Biochemist: The target is a bacterial SprT-like domain-containing protein: MKLTQTALPFKSKKRLRPGKSAGRSDTALRLIWENLVERFFPTHQELYSYTIIWSNRNQKRTLASCSIERKIVRVAKELNHPKFFGWVEPLLYHEMCHAVLKDNVYSINSRKQWHGPQFKALEKRHPLCAKLDEWIRSGGWLSAIRSHRSREYHKRLKKSLRVSQG

The starting design is an 89-residue minibinder: QDEFEEFYIDFEDLETQIFKLFKGATGAKFFIFPDEDEDIVQVVILLPDRSVLLEVPKEKLEEFIKLADKILEKKGGKLFILEEEEDEE

Predicted structure:
Amino acid sequence: MKLTQTALPFKSKKRLRPGKSAGRSDTALRLIWENLVERFFPTHQELYSYTIIWSNRNQKRTLASCSIERKIVRVAKELNHPKFFGWVEPLLYHEMCHAVLKDNVYSINSRKQWHGPQFKALEKRHPLCAKLDEWIRSGGWLSAIRSHRSREYHKRLKKSLRVSQG
Amino acid sequence: QDEFEEFYIDFEDLETQIFKLFKGATGAKFFIFPDEDEDIVQVVILLPDRSVLLEVPKEKLEEFIKLADKILEKKGGKLFILEEEEDEE
Repeated sequence: MKLTQTALPFKSKKRLRPGKSAGRSDTALRLIWENLVERFFPTHQELYSYTIIWSNRNQKRTLASCSIERKIVRVAKELNHPKFFGWVEPLLYHEMCHAVLKDNVYSINSRKQWHGPQFKALEKRHPLCAKLDEWIRSGGWLSAIRSHRSREYHKRLKKSLRVSQG
Repeated sequence: QDEFEEFYIDFEDLETQIFKLFKGATGAKFFIFPDEDEDIVQVVILLPDRSVLLEVPKEKLEEFIKLADKILEKKGGKLFILEEEEDEE
């Protein structure tokens, strides 16, 4: 049985600013992103114009990326699995902090480099960001990469066996 | 190492056990990961300060979804069912 993402029965007020790029986001990632904007940066309306997607690039050191110029956030496809999906929210919050501070840094302190203390202060506001850092340091990301490769390999084996039987 | 809490849910008293799981939390997000090759469906619940991973028997999935909808109506939040086979990009 193929299950599809359904219209949810509960009501949520729309926070999305109109724009073509916003309509191309992954639905689950978009909703997590919008929930974070409502919770942490409700006055930053520009964040609603970001496009949030899964990425196929296997950059071993990059779980996510944010292009402020293009307003695109990419999250590693390896996290799109129930074992690792719980890390998506703090990871998106981390990228959101980058999006917020780059605008503020240039307008406030054009001569100074700022990212350490102010970024850390914003990041601490999310209760899971410290746990995310610990997970990464303990090799959790490498485990997610290996898990994803193993699942893709087994999918290919199962598909090959079904073809040869049928 | 995972930081997720795993819970076993006794389907004889499903509604009560799921309400205990939330302990007054609001804004829960349910993400259902279907798997056509397994008889268990995995569900991730994102809460403001933690995440929970559940395993739900496939034959109980419709009952689970109805219950989750009741909880979300009372507590606020969202439910998603993620599709397998997303190779059509």

Where do they meet?

Structural biologist: The binder's strands lie against a mostly helical, nonpolar patch formed by the target's Ala28, Leu31, Ile32, Pro82 and Phe85. Charged target residues, including Arg39, Glu89 and Lys131, border it. Every structure and binding outcome here comes from computation rather than experiment.

Biochemist: What do F33H, P34M and L82E do to the starting design, our baseline?

Structural biologist: They bring a large predicted loss and a different pose. The binder's Phe33 rests on the target's His81, Pro82 and Phe85, whereas the more polar histidine finds no stable partner. Position 34 makes no lasting contact either way, and Glu82 only grazes the target's Leu31. Lost aromatic packing is a plausible cause.

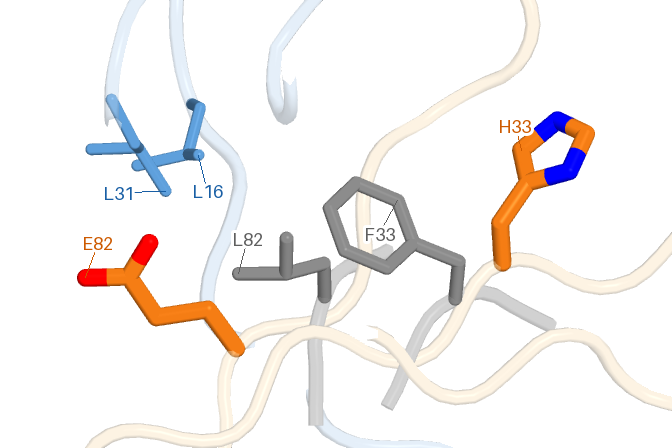
F33H and L82E near target Leu16 and Leu31, with the old binder overlaid on the new pose; old side chains are gray, new ones orange and target residues blue. Here and below, any dashes link polar atoms that lie close in one sampled model; a bond that most other predictions lack is treated as absent in the text.

Biochemist: And L46V, K78M and L82S?

Structural biologist: The modelled interaction gets much weaker. In the baseline, binder Leu46 and Lys78 lean on target Ile32 and Leu31, respectively. The variant has no reliable placement, so its contacts cannot tell us which mutation matters.

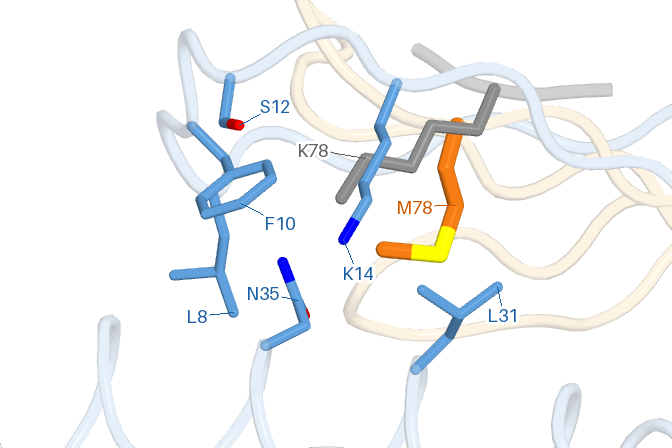
K78M with target Leu8, Phe10, Leu31 and Asn35.

Biochemist: What about Q42L with R50I?

Structural biologist: The pair is predicted to weaken binding. Binder position 42 still touches target Pro82, position 50 still skims target Leu128, and binder Asp37 even gains a salt bridge to target Lys158. These contacts leave the loss unexplained.

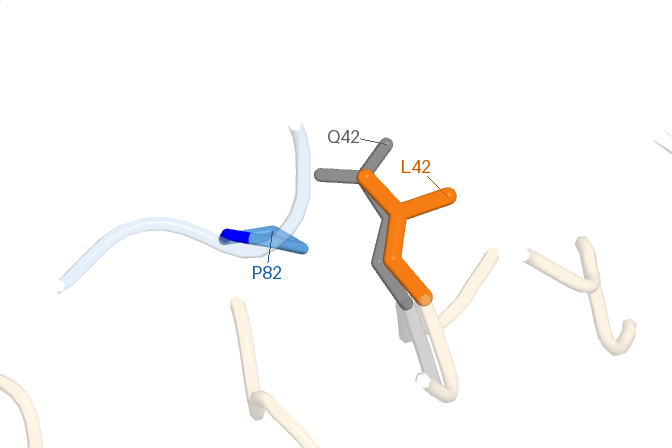
Q42L beside target Pro82.

Biochemist: How do P48E and G77F fare?

Structural biologist: Predicted binding is essentially unchanged. The backbone hydrogen bond from binder Pro48 to target Arg39 disappears, and position 77 stays out of steady contact. Binder Leu82 settles onto target Ala28, perhaps compensating. Neither mutation is kept.

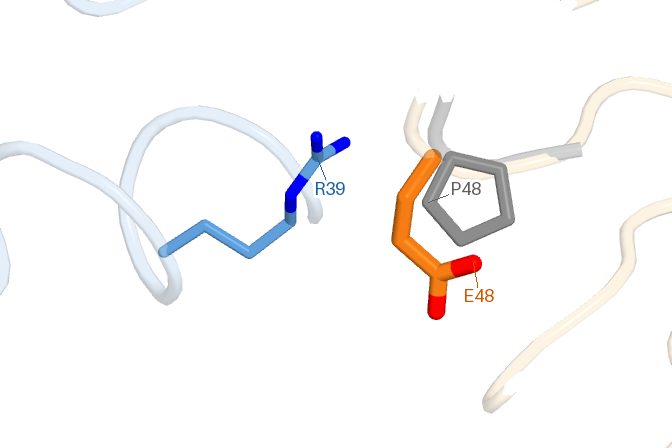
P48E beside target Arg39.

Biochemist: Take F31V, D49Y and G77A.

Structural biologist: That trial gives a large predicted loss, with no dependable pose. The binder's Phe31 normally spans the target's Ala28, Ile32 and Phe85, while binder Asp49 meets target Pro127. Valine may be too short to replace the ring, though it is only one of three changes.

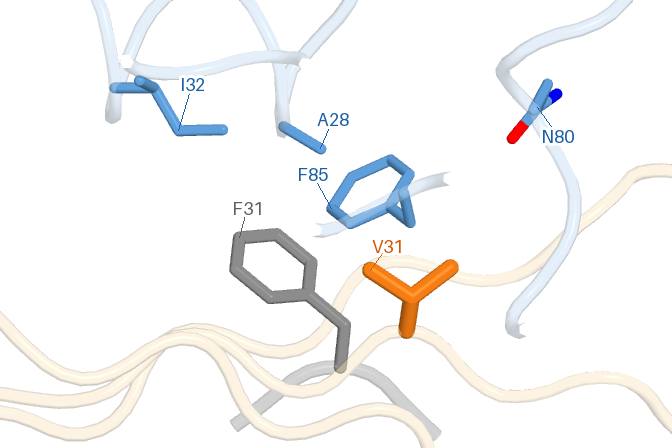
F31V overlaid on the earlier pose, with target Ala28, Ile32, Asn80 and Phe85.

Biochemist: What happens with E3Y, K29L and Q42H?

Structural biologist: They give a predicted gain and become the baseline. Binder Tyr3 keeps the glutamate's contacts with target Trp87 and Lys131, adds Leu128, and removes a negative charge near Glu134. Binder Leu29 gives up the lysine's salt bridge to target Glu89, but escapes the like charge of Arg39 and packs against Ile32. Binder His42 stays on target Pro82. Trading repulsion for nonpolar contact probably helps, although the credit is shared.

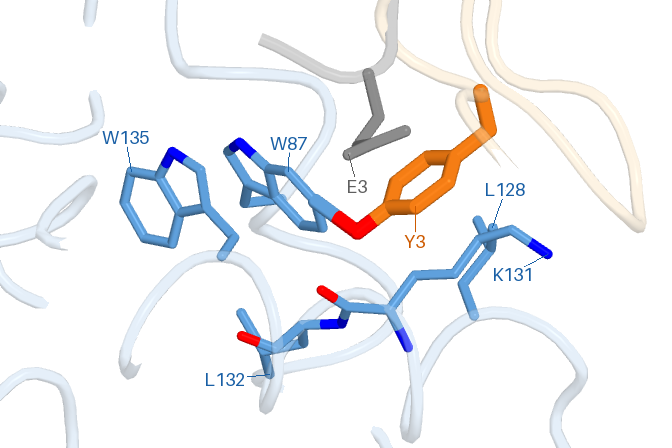
E3Y with target Trp87, Leu128, Lys131 and Trp135.

Biochemist: From there, what about F4M and R50Y?

Structural biologist: The modelled interaction holds level, so the baseline stays. Binder Met4 keeps the phenylalanine's contact with target Gly86 but loses Trp87, and Tyr50, like the arginine, only brushes target Leu128. Extra packing on target Leu31 may offset what is lost.

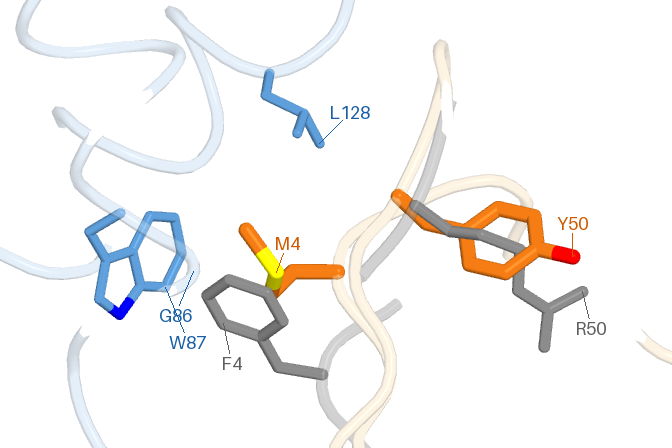
F4M and R50Y with target Gly86, Trp87 and Leu128, the old binder overlaid on the new pose.

Biochemist: And S51T with F80V?

Structural biologist: These are predicted to strengthen binding, and both carry forward. Binder Thr51, a methyl group larger than serine, now packs on target Gly86, while Val80 largely gives up the phenylalanine's contact with target Leu31. As the pose shifts, binder Leu29 reaches that leucine, and binder Tyr3 exchanges target Leu128 for Glu134 and Trp135. The benefit may lie in this overall reseating.

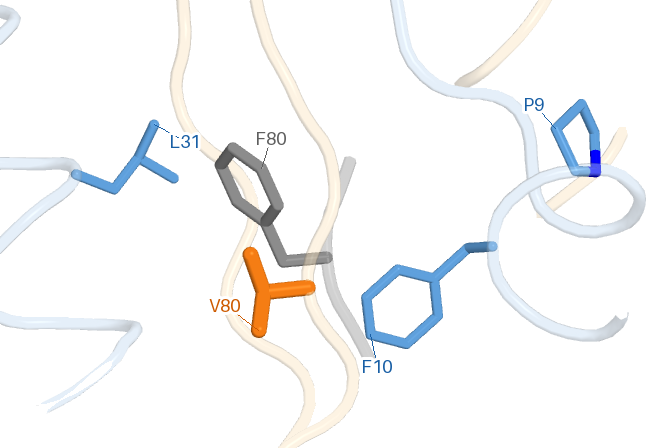
F80V with target Pro9, Phe10 and Leu31.

Biochemist: What do V80I and E88D change?

Structural biologist: There is no real predicted change, and neither is retained. Binder Ile80 restores packing on target Leu31, but the shorter Asp88 loses a salt bridge to target Lys77, and binder Glu83 loses its own to target Arg15. The effects may cancel.

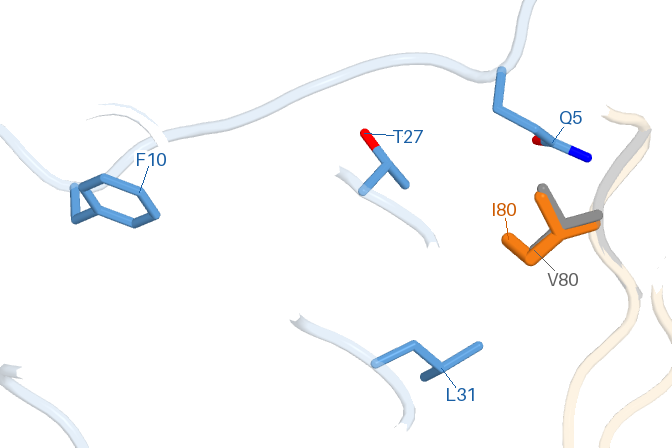
V80I with target Gln5, Phe10, Thr27 and Leu31.

Biochemist: How about L46Q and E83R?

Structural biologist: Predicted binding weakens sharply. Binder Leu46 sits against target Ile32, which the polar glutamine merely grazes. Reversing the charge at binder position 83 replaces a salt bridge to target Arg15 with packing on Lys11. Binder Tyr3 and Phe4 also shed contacts. Either mutation could be responsible.

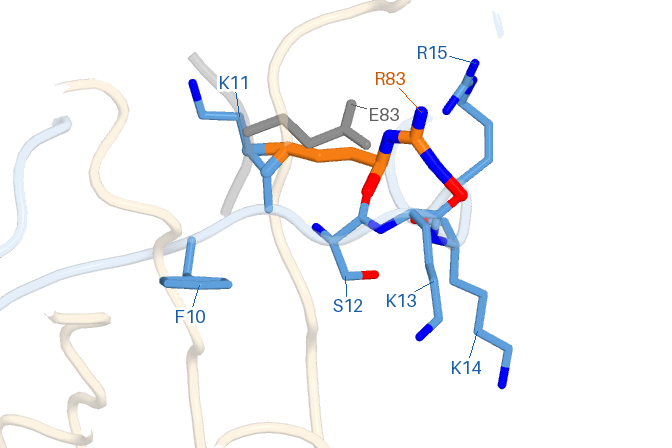
E83R with the target stretch from Phe10 to Arg15.

Biochemist: And L29K with L79Y?

Structural biologist: The result is a large predicted loss, in a different pose. Binder Lys29 regains its salt bridge to target Glu89 and hydrogen-bonds to Asn35, but again sits near Arg39 and forfeits leucine's packing on Leu31 and Ile32. Binder Tyr79 makes no steady contact. This suggests that nonpolar packing suits position 29 better, though the tyrosine may contribute to the loss.

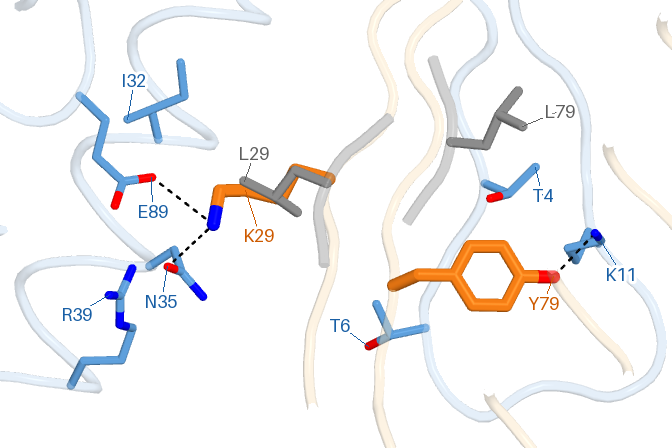
L29K and L79Y with target Thr4, Ile32, Asn35, Arg39 and Glu89.

Biochemist: What comes of F4L and E86D?

Structural biologist: Binding is predicted to stay about the same, and the baseline stands. Binder position 4 moves from target Gly86 and Trp87 to Lys83, while Asp86 loses the glutamate's salt bridge to target Arg17. As with methionine earlier, position 4 appears to tolerate another sizeable nonpolar residue.

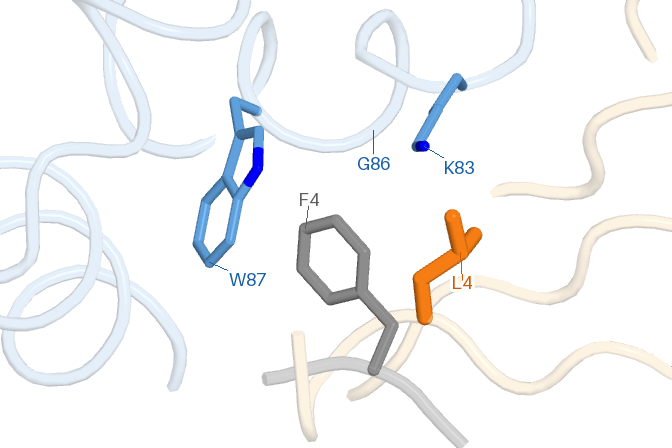
F4L with target Lys83, Gly86 and Trp87.

Biochemist: Consider F33E and L47G.

Structural biologist: The modelled interaction becomes far weaker, and the pose changes. Binder Glu33 hardly touches target His81 and Pro82 and loses Phe85, as might be expected of a carboxylate on a nonpolar surface. Binder Gly47 gains a backbone hydrogen bond to target Asn35, but glycine could also destabilize its strand.

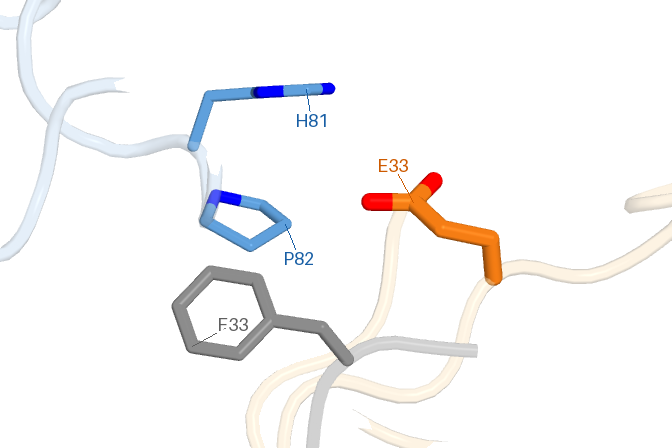
F33E with target His81 and Pro82, the old binder overlaid on the new pose.

Biochemist: What about F31S and E85D?

Structural biologist: Together they give a predicted loss. Binder Phe31 covers target Ala28, Leu31, Ile32 and Phe85, and serine retains only Phe85. Binder position 85 switches its salt bridge from target Lys77 to Arg15. Binder Leu82 takes up the three vacated contacts, which may cushion the loss.

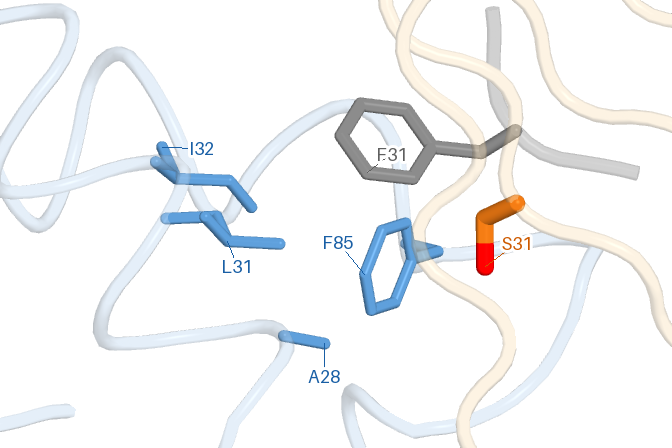
F31S with target Ala28, Leu31, Ile32 and Phe85.

Biochemist: And L67V with K74E?

Structural biologist: The modelled interaction gets stronger, making this the baseline. Both positions lie in a binder helix and make no steady target contact, before or after. With the shifted pose, binder Ile81 gains packing on target Leu3, yet binder Glu83 loses target Arg15 and binder Glu85 nears the like charge of target Glu152. Any benefit seems indirect, and the contacts do not clearly account for it.

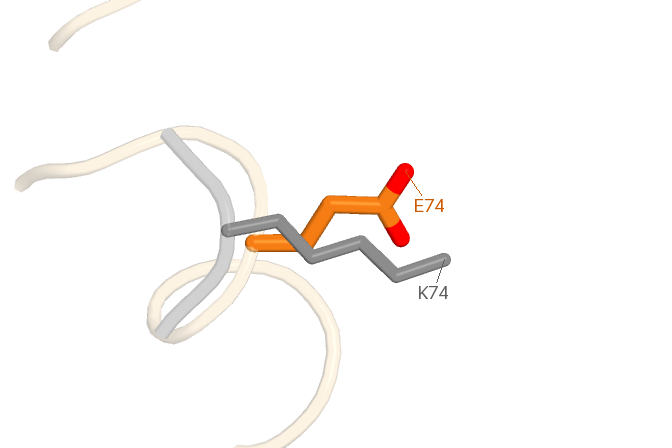
K74E, with no target residue close enough to be drawn.

Biochemist: How do F4V, F31M and L82V compare?

Structural biologist: They are predicted to weaken binding greatly. Binder Val4 loses target Gly86 and Trp87, and Met31 holds target Ala28 and Phe85 but releases Leu31 and Ile32. Binder Val82 makes only glancing contacts, while Tyr3 and Val44 lose packing too. Removing two aromatic rings probably leaves the surface poorly filled.

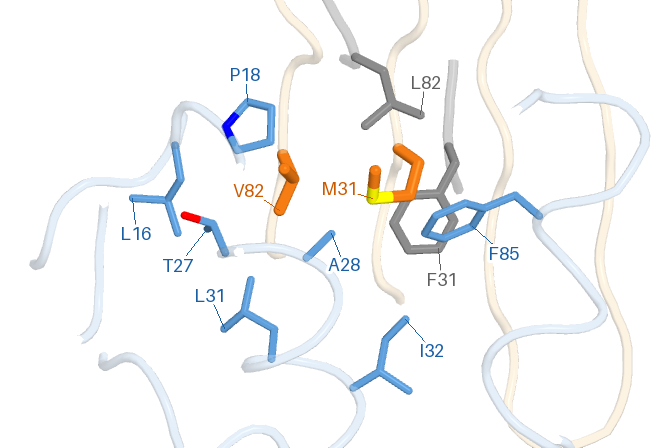
F31M and L82V with target Ala28, Leu31, Ile32 and Phe85.

Biochemist: What about L29W, L46I and L47F?

Structural biologist: That combination produces a large predicted loss. Binder Trp29 keeps leucine's partners, target Leu31, Ile32 and Asn35, and Phe47 still only brushes target Glu89. Binder Ile46 moves from target Ile32 to Phe85, which binder Val44 loses, and binder Tyr3 leaves target Glu134 and Trp135. All three replacements are hydrophobic, so shape may be the problem.

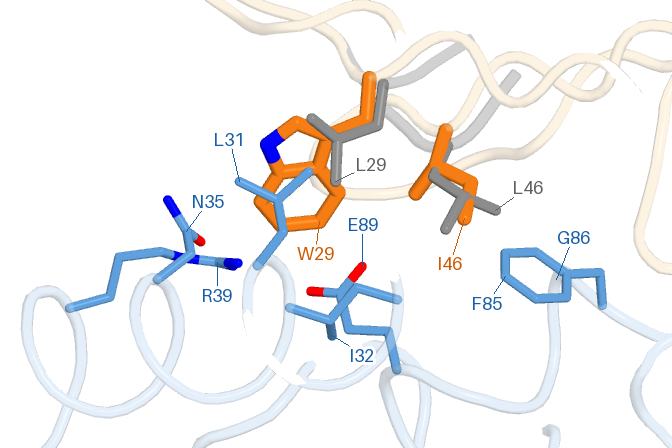
L29W and L46I with target Leu31, Ile32, Asn35 and Phe85.

Biochemist: Which design comes out best overall?

Structural biologist: The one carrying E3Y, K29L, Q42H, S51T, L67V, K74E and F80V. It shows a large predicted gain over the start, with a confidently modelled interface: QDYFEEFYIDFEDLETQIFKLFKGATGALFFIFPDEDEDIVHVVILLPDRTVLLEVPKEKLEEFIKVADKILEEKGGKLVILEEEEDEE

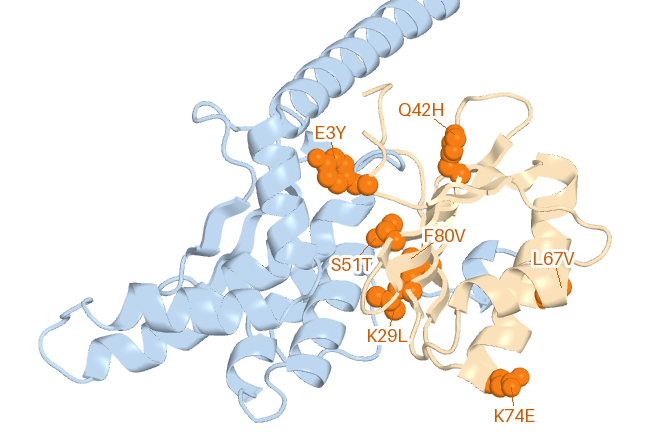
The final complex, with the target pale blue, the binder pale orange and side chains that differ from the start as orange spheres.

Biochemist: So what does this target want from a binder?

Structural biologist: The predictions favor a closely fitted nonpolar strand face. Binder Phe31 covers target Ala28, Leu31, Ile32 and Phe85, while binder Phe33 covers target His81, Pro82 and Phe85. Binder Leu29 and Leu46 add aliphatic packing on target Ile32, and binder His42 and Val44 rest on target Pro82.

At the edges, they favor tyrosine at binder position 3 against target Trp87 and Trp135, a sizeable nonpolar residue at 4, and threonine at 51 against target Gly86. Binder Glu83 and Glu85 pair with target lysines, though the outlying salt bridges vary with the pose.

They argue against smaller or polar residues at binder positions 31 and 33, replacing Leu46, and putting a positive charge at 29 near target Arg39. Added hydrophobicity alone is no guarantee of a predicted gain. Since every trial combines mutations, each preference remains an inference.